Mutating an antibody Fv against an Imm32 family immunity protein

The starting design was an antibody Fv seated on a largely helical surface of the Imm32 family immunity protein from Stackebrandtia soli. No experiment stands behind the structures or binding outcomes given here; all are predictions.

Target sequence: MIVLAIRYIDLDGELGLDGTFSSFVALGQLLRRGSGDMDLATADDPYPYVGSLSRIIVRQSNRKIVMRVVDGKDFEACGNMDSLRQLARNVENFAASAYGKDHLHVDYYPDHFYLDEESVSLVVRVDPALE

Starting design: VH: QVQLVESGGGVVQPGRSLRLSCAASGFTLRYYEMHWVRQAPGKGLEWVAVMLISGEFTDYVDSVKGRFTISRDNSKNTLYLQMNRLRAEDTAVYYCARGEVELDIRIRPYIPTGLAVWGQGTTVTVSS VL: DIQMTQSPSSLSASVGDRVTITCRASQGINNYLGWYQQKPGKAPKRLIYAASKLQSGVPSRFSGSGSGTEFTLTISSVQPEDFVTYYCLQVYSDAATFGGGTKVEIK

Predicted structure:
């Protein structure tokens, strides 16, 4: 069962990425393919957030990953295949390890293995209630 | 107590098939990257195959692609290696091993750290 | 494919000697490198992970260093039980790769 959502208070700030274990596995598969998209769950009322995004898009480039919001509705991760694979492995292992307890921050820091400094920030949660 | 136990090895003729099993206990197998590693008599370690957490993504050393298939049965907590069209050069001790990760709470990536949990191995001999 | 070139393939040492083993990767692998010890007839045992972190229960005479493409395992004072074979393993790619191994022999 695939249930994945990206919600925000500020499109330029930190985004909340919530989903099931199966959804993060599917996201990992998309990232490893290096291109494509997947739909996000949306709701009429995104409370406690201000809004929600509609779709994840993955594209390739020659750079480390830039994560950004496109047209106020799509989340895009664009990077070289090696960086996309590293993000995929990180998300997959988080979802397998943090089952219901922790958050993962996907934030740029100097010398980041796979993120470019232009990236927005994510807080990633596995939500067992969505299962 | 975390443990891996391989079985299914034996002596077979070239061209035949074998299926190896790796029974896991003390942890849930589907939450880990799982590997097969082999060692021919008197030779070094050779990585053979991985099954990623998704179960859809697998990879193999070139010499076994198209002949070997890694799979798992989550209900039995068991990893398998189906070995078809066996050759003399496939003669080895076969180990299963669990992929490890580490969360660095300061910088927060889950990074792969290698293979800390190993089985005892099962011997496959391919000879006429 | 990431190739791991391990050297030397064998070496001789006396008890108490410092031993150094190197691995070179064909491309950058960050710190996704481990060192393993294998005694005859046994499964490998992990000594070092993330290039330089010591596995719990491994004696402090073992240390690792390096990042990117060049990595070193050092045994500061070799003990009788250390005369066995050592391997590096990269886990940067999904398909992992062992080095060719180094047999440490008593002189």
């Amino acid at each position: 069962m695939i249930v994945l959502a990206i919600r925000y208070i500020d499109l330029d700030g930190e985004l909340g990425l919530d989903g099931t274990f199966s959804s993060f596995v599917a996201l990992g598969q998309l990232l490893r393919r290096g291109s494509g998209d997947m739909d996000l769950a949306t709701a009429d009322d995104p409370y406690p957030y201000v809004g929600s995004l509609s779709r994840i898009i993955v594209r390739q480039s020659n750079r480390k990953i830039v994560m950004r919001v496109v047209d106020g509705k799509d989340f895009e991760a664009c990077g070289n295949m090696d960086s996309l694979r590293q993000l995929a492995r990180n998300v997959e292992n988080f979802a397998a390890s943090a089952y219901g307890k922790d958050h993962l921050h996907v934030d740029y820091y100097p010398d980041h293995f796979y993120l470019d400094e232009e990236s927005v920030s994510l807080v990633v949660r596995v939500d067992p209630a969505l299962e | 107590q975390v443990q891996l136990v391989e079985s299914g090895g034996g002596v077979v003729q070239p061209g035949r098939s074998l299926r190896l099993s790796c029974a896991a206990s003390g942890f849930t197998l589907r939450y880990y990257e799982m590997h097969w590693v082999r060692q021919a008599p008197g030779k070094g370690l050779e990585w053979v195959a991985v099954m990623l957490i998704s179960g859809e993504f697998t990879d193999y050393v070139d010499s076994v692609k198209g002949r070997f298939t890694i799979s798992r049965d989550n209900s039995k907590n068991t990893l398998y290696l189906q070995m078809n069209r066996l050759r003399a050069e496939d003669t080895a001790v076969y180990y299963c091993a669990r992929g490890e990760v580490e969360l660095d709470i300061r910088i927060r990536p889950y990074i792969p750290t290698g293979l800390a949990v190993w089985g005892q191995g099962t011997t496959v001999t391919v000879s006429s | 494919d990431i190739q791991m070139t391990q050297s030397p393939s064998s070496l001789s040492a006396s008890v108490g000697d410092r031993v150094t083993i190197t691995c070179r990767a064909s491309q950058g692998i960050n710190n996704y490198l481990g060192w393993y010890q294998q005694k005859p007839g046994k499964a490998p045992k992990r000594l070092i992970y993330a290039a330089s972190k010591l596995q719990s229960g491994v004696p402090s005479r073992f240390s690792g260093s390096g990042s990117g493409t060049e990595f070193t395992l050092t045994i500061s004072s070799v003990q009788p039980e250390d005369f066995v074979t050592y391997y590096c393993l990269q886990v940067y790619s999904d398909a992992a790769t062992f080095g060719g191994g180094t047999k440490v022999e008593i002189k």

Numbering is sequential along each chain. Binder residues are marked heavy or light, and unmarked residues belong to the target.

Heavy Y110, in CDR-H3, lay against N93, F94, S97 and L104, while heavy Y31, in CDR-H1, rested on F21 and A96. CDR-H2 covered Q29 and R32, and CDR-L1 met F113. In CDR-L3, light Y92 hydrogen-bonded to D82 and Q86. Salt bridges joined light D94 to R32 and R85, and heavy E33 to R89. This design was the first reference, meaning the best design so far, from which each variant was made.

1. Grafting heavy I53T and light Y92F onto the reference loosened its predicted grip on the target. Light F92 still lay against D82 and Q86 but, lacking the hydroxyl, no longer hydrogen-bonded to them. In CDR-H2, heavy T53 touched A96 in place of F21, E92 and N93. Light D94 also lost its salt bridge to R85, so several losses may have contributed.

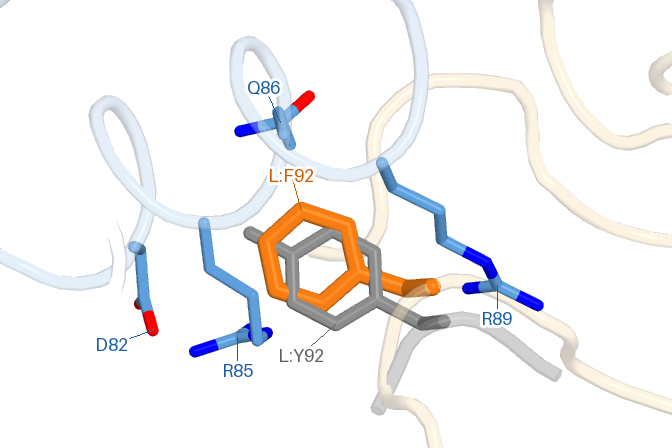
Light Y92F is shown with the old side chain in gray, the new one in orange, and target D82, R85, Q86 and R89 in blue. These views use one predicted model apiece and draw its polar contacts as dashes; the description keeps to bonds found in a majority of the models.

2. Heavy L52D with light Y92R greatly weakened predicted binding. Heavy L52, in CDR-H2, had rested on R32, and light Y92 had engaged the helix running from D82 to R89. The variant could not be placed reliably, leaving its contacts unknown. An arginine brought close to R85 and R89 may have been repelled.

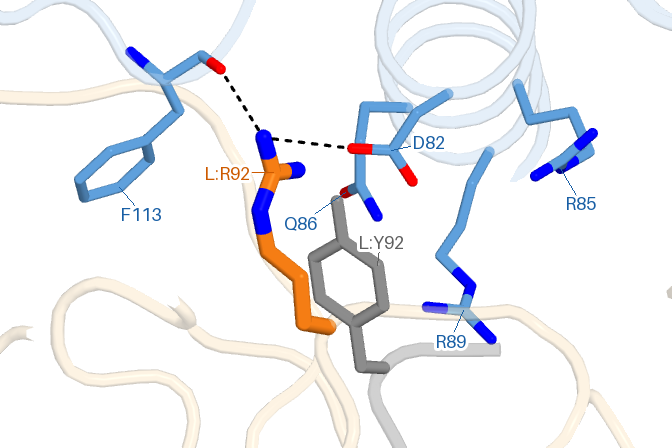
Light Y92R is shown with target D82, R85, Q86, R89 and F113.

3. As a variant of the reference, heavy S54H with light N31R was predicted to be a much weaker binder. Heavy S54 had sat against Q29, whereas light N31 had only grazed F113. No dependable binding geometry emerged, so crowding by the larger histidine and an unwelcome positive charge remained conjectures.

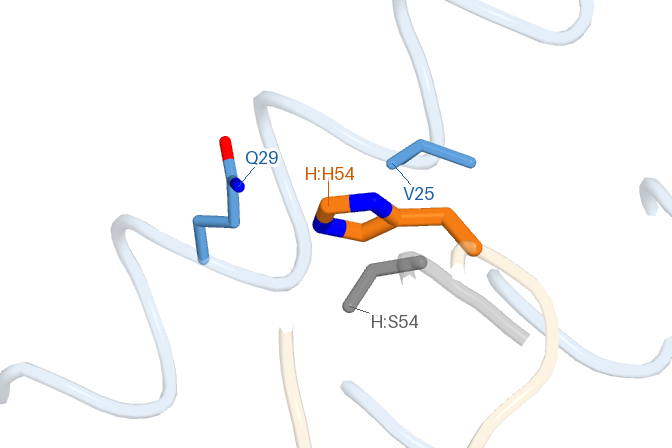
Heavy S54H is shown with target V25 and Q29.

4. With heavy R30M and heavy F57D applied, computed binding was enhanced, and this variant became the reference. Methionine kept the arginine's contact with F21. In CDR-H2, heavy D57 gave up the ring's packing against Q29 and R32 and lay near the similarly charged E92. These contacts did not explain the gain, although a more negative binder may have suited this arginine-rich site.

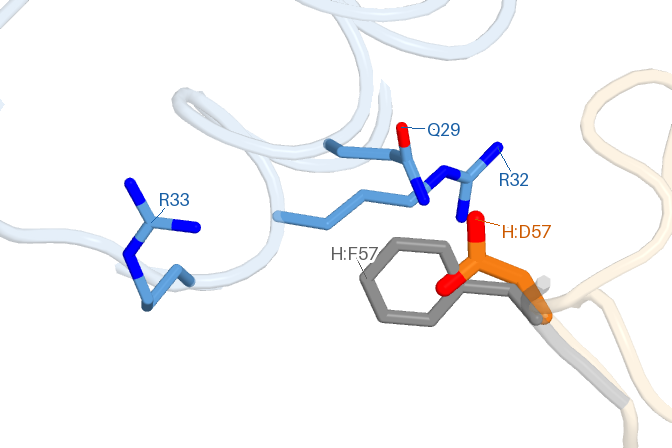
Heavy F57D is shown with target Q29, R32 and R33.

5. Heavy P109D and light D94E were predicted to leave the Fv binding more tightly, and both were carried forward. Heavy P109 had only brushed the target, whereas the aspartate packed against N90 and Y114 and hydrogen-bonded to them. Light E94, longer by a methylene group, kept the salt bridges to R32 and R85, reached R89 as well, and packed against R85 and R89. Either mutation could have supplied the benefit.

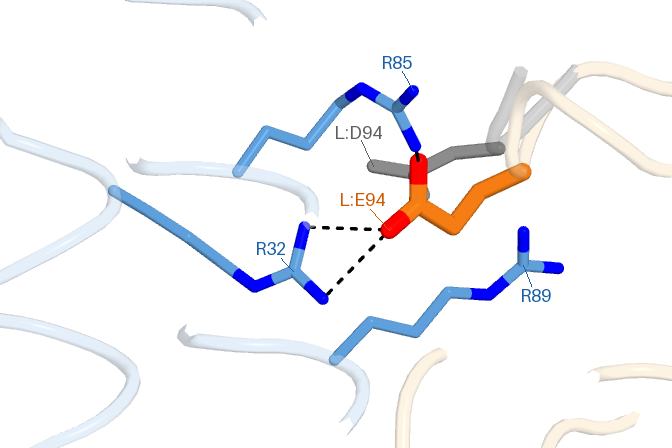
Light D94E is shown with target R32, R85 and R89.

6. In predicted binding, the variant with heavy Y31N, heavy D109W and light E94D was impaired. Heavy N31 scarcely reached F21 and A96, where the tyrosine had packed. Heavy W109 lay against N90, H112 and Y114 without the aspartate's hydrogen bonds, and the shorter light D94 lost R89. Each mutation removed an interaction, so none could be singled out.

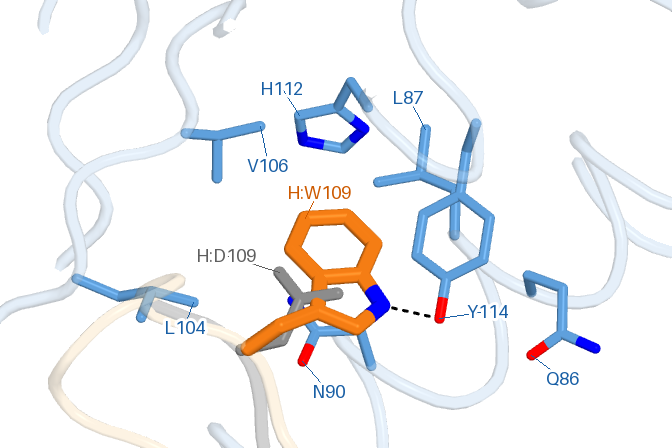
Heavy D109W is shown with target residues including N90, H112 and Y114.

7. Grafting heavy M30R, heavy T58K and heavy R106K onto the reference left its modelled grip about the same, and they were not kept. Heavy positions 58 and 106 made no lasting contact before or after. The restored heavy R30 only skimmed F21, where methionine had packed, suggesting that this contact mattered little.

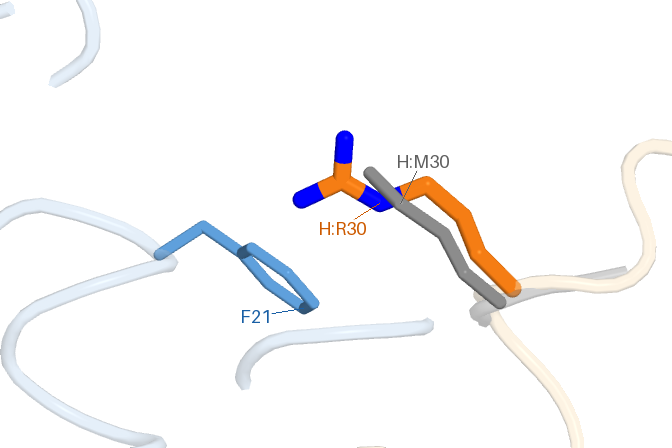
Heavy M30R is shown with target F21.

8. Heavy I107S, heavy R108H and heavy D109F, all in CDR-H3, left predicted binding essentially unchanged, and the reference stood. Heavy S107 kept Y109 but lost F113. Heavy F109 packed against N90, F113 and Y114 without hydrogen bonds. Where arginine had hardly touched, heavy H108 lay against L104 and H105, bonding to the H105 backbone and, through its own backbone, to N90. Gains and losses may have cancelled.

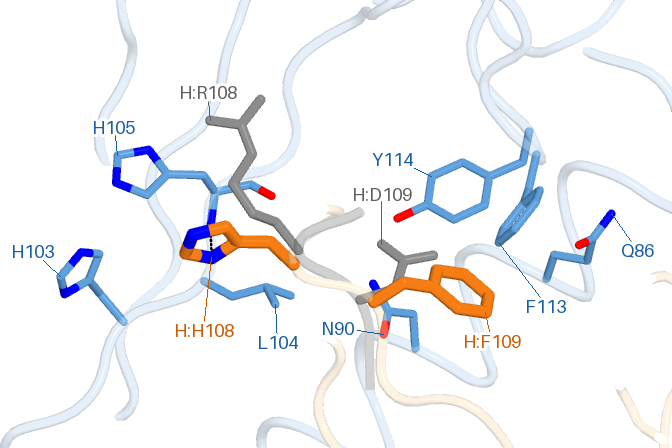
Heavy D109F and heavy R108H are shown with target residues including N90, L104, H105, F113 and Y114.

9. The variant combining heavy I105E, heavy I107T and light N30L was predicted to be a stronger binder and became the reference. Heavy position 105 still made no stable contact, and heavy T107 kept F113 but lost Y109. Light L30 met F113 as asparagine had, perhaps giving the ring a better nonpolar partner. The heavy Y110 backbone also gained a hydrogen bond to N93. The individual contributions were unresolved.

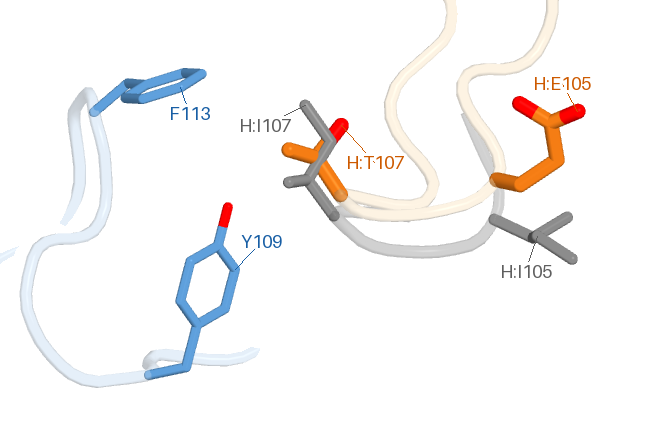
Heavy I107T and heavy I105E are shown with target Y109 and F113.

10. With heavy R108E and heavy P112W applied, predicted binding was reduced. Heavy E108 replaced a glancing contact with a salt bridge to K101 and a hydrogen bond to the H105 backbone, while heavy W112 retained the proline's contact with R89. However, heavy T107 lost its packing against F113, as did heavy D109 against N90 and Y114. CDR-H3 may have shifted at a cost that the new bonds did not repay.

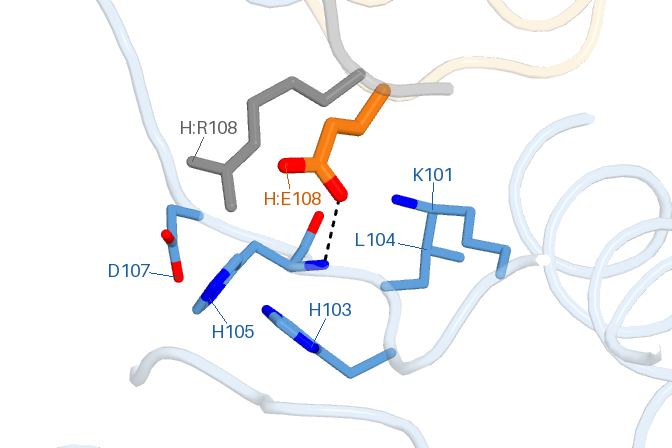
Heavy R108E is shown with target K101, H103, L104, H105 and D107.

11. Heavy D109S and light L30I were predicted to leave the Fv binding less tightly. Serine kept the hydrogen bond to N90 and touched F113 but lost Y114, plausibly because it was too short. Light I30 still packed against F113, although light Y92 lost its hydrogen bond to Q86.

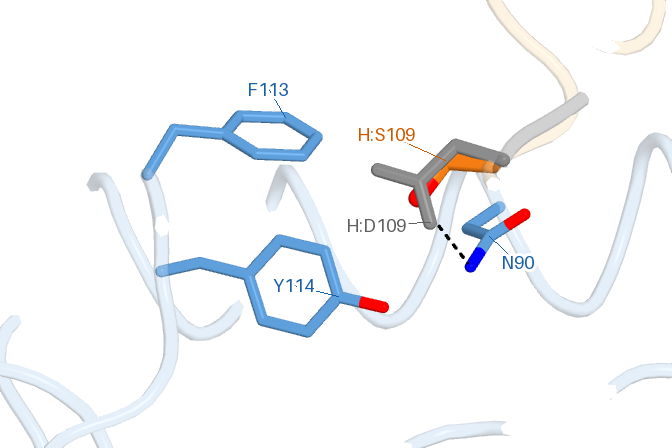
Heavy D109S is shown with target N90, F113 and Y114.

12. In computed binding, the variant with heavy V101L and light Y92D was severely impaired. Heavy L101 kept the valine's contact with N93 and added R89. Light D92, however, lost the tyrosine's hold on D82, R85 and Q86 and only grazed R89, to which the light V91 backbone also ceased bonding. Despite the nearby arginines, a short acid apparently could not replace the long aromatic side chain.

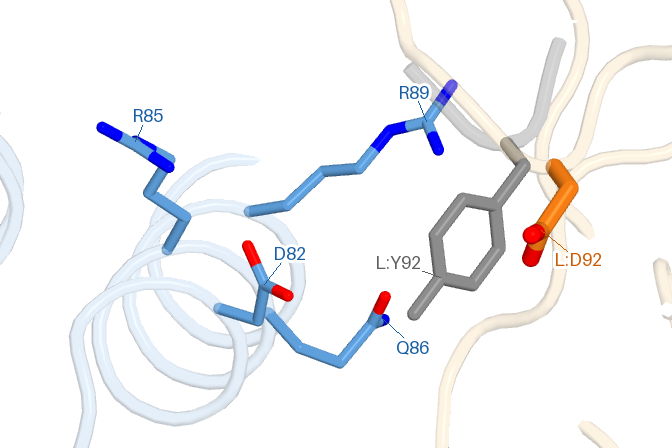
Light Y92D is shown with target D82, R85, Q86 and R89.

13. Grafting heavy Y31L, heavy L52Y and heavy Y110K onto the reference greatly loosened its predicted grip. No trustworthy placement was found. Lysine would be a poor substitute for the ring that had covered F94 and L104, but the changes facing F21 and R32 may also have been responsible.

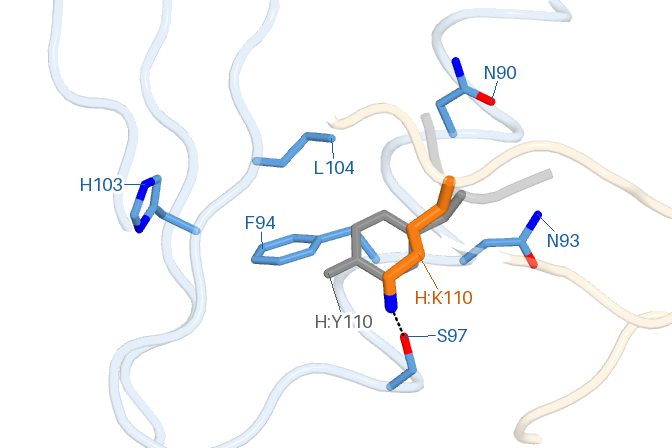
Heavy Y110K is shown with target residues including N93, F94, S97 and L104.

14. Heavy Y31F, light L30A and light S93P greatly weakened modelled binding. Heavy F31 still lay against F21 and A96, and light P93 made a backbone hydrogen bond to R89, which serine had only brushed. The small light A30 lost F113, while heavy Y110 lost its packing against S97 and its backbone bond to N93. These losses offered a possible explanation.

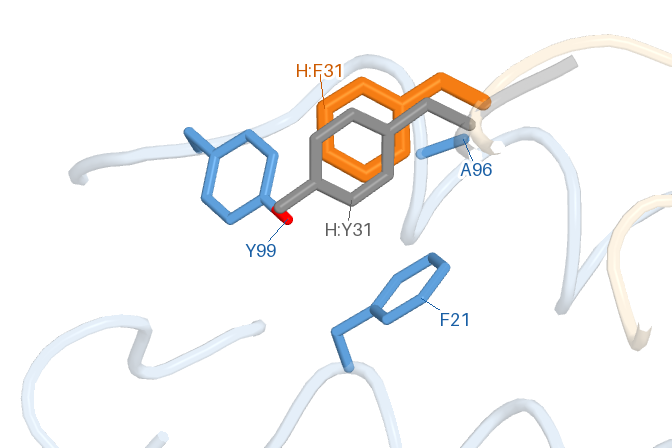
Heavy Y31F is shown with target F21, A96 and Y99.

15. As a variant of the reference, heavy Y31W with heavy Y110F was predicted to be a much weaker binder. Heavy W31 retained F21 and A96, and heavy F110 kept the tyrosine's packing and backbone hydrogen bonds. The contacts therefore did not account for the decline.

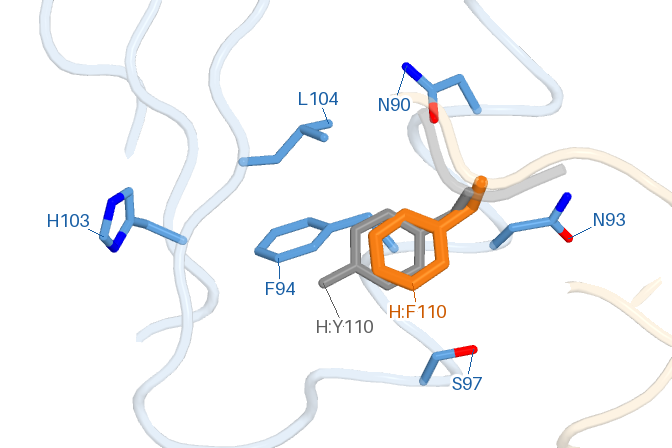
Heavy Y110F is shown with target residues including N90, N93, F94, S97 and L104.

16. With heavy L52F and heavy P112V applied, predicted binding was reduced. Heavy F52 kept the leucine's contact with R32 and extended to R89, which heavy V112 touched as proline had. Yet heavy T107 lost F113 and heavy D109 lost N90. As in variant 10, this suggested that the proline helped to hold CDR-H3 in shape.

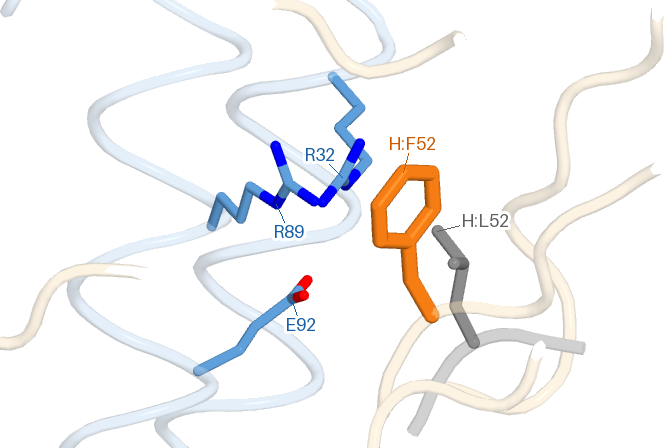
Heavy L52F is shown with target R32, R89 and E92.

The best design was variant 9, which had a confidently modelled interface and was predicted to bind far better than the start. It carried R30M, F57D, I105E, I107T and P109D in the heavy chain, and N30L and D94E in the light chain.

Final design: VH: QVQLVESGGGVVQPGRSLRLSCAASGFTLMYYEMHWVRQAPGKGLEWVAVMLISGEDTDYVDSVKGRFTISRDNSKNTLYLQMNRLRAEDTAVYYCARGEVELDERTRDYIPTGLAVWGQGTTVTVSS VL: DIQMTQSPSSLSASVGDRVTITCRASQGILNYLGWYQQKPGKAPKRLIYAASKLQSGVPSRFSGSGSGTEFTLTISSVQPEDFVTYYCLQVYSEAATFGGGTKVEIK

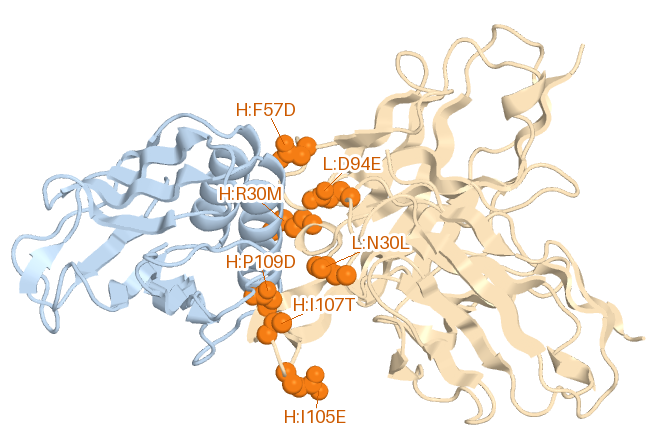
The final complex is shown with the target in pale blue, the binder in pale orange, and side chains that differ from the start as orange spheres.

Because mutations always came in groups, the preferences at single positions are inferences. The predictions favored tyrosine at heavy 31 against F21 and A96, at heavy 110 against F94 and L104, and at light 92 against D82 and Q86. They favored acids that reached the target's arginines, namely heavy E33 and light E94, along with leucine at light 30 against F113 and at heavy 52 against R32. Heavy 109 appeared to want a side chain spanning N90 and Y114: aspartate served, and phenylalanine was tolerated alongside neighboring changes.

The predictions disfavored every variant that replaced one of those tyrosines, even with another aromatic residue, or that replaced heavy L52 or heavy P112. A charge of either sign at light 92 accompanied some of the largest predicted losses.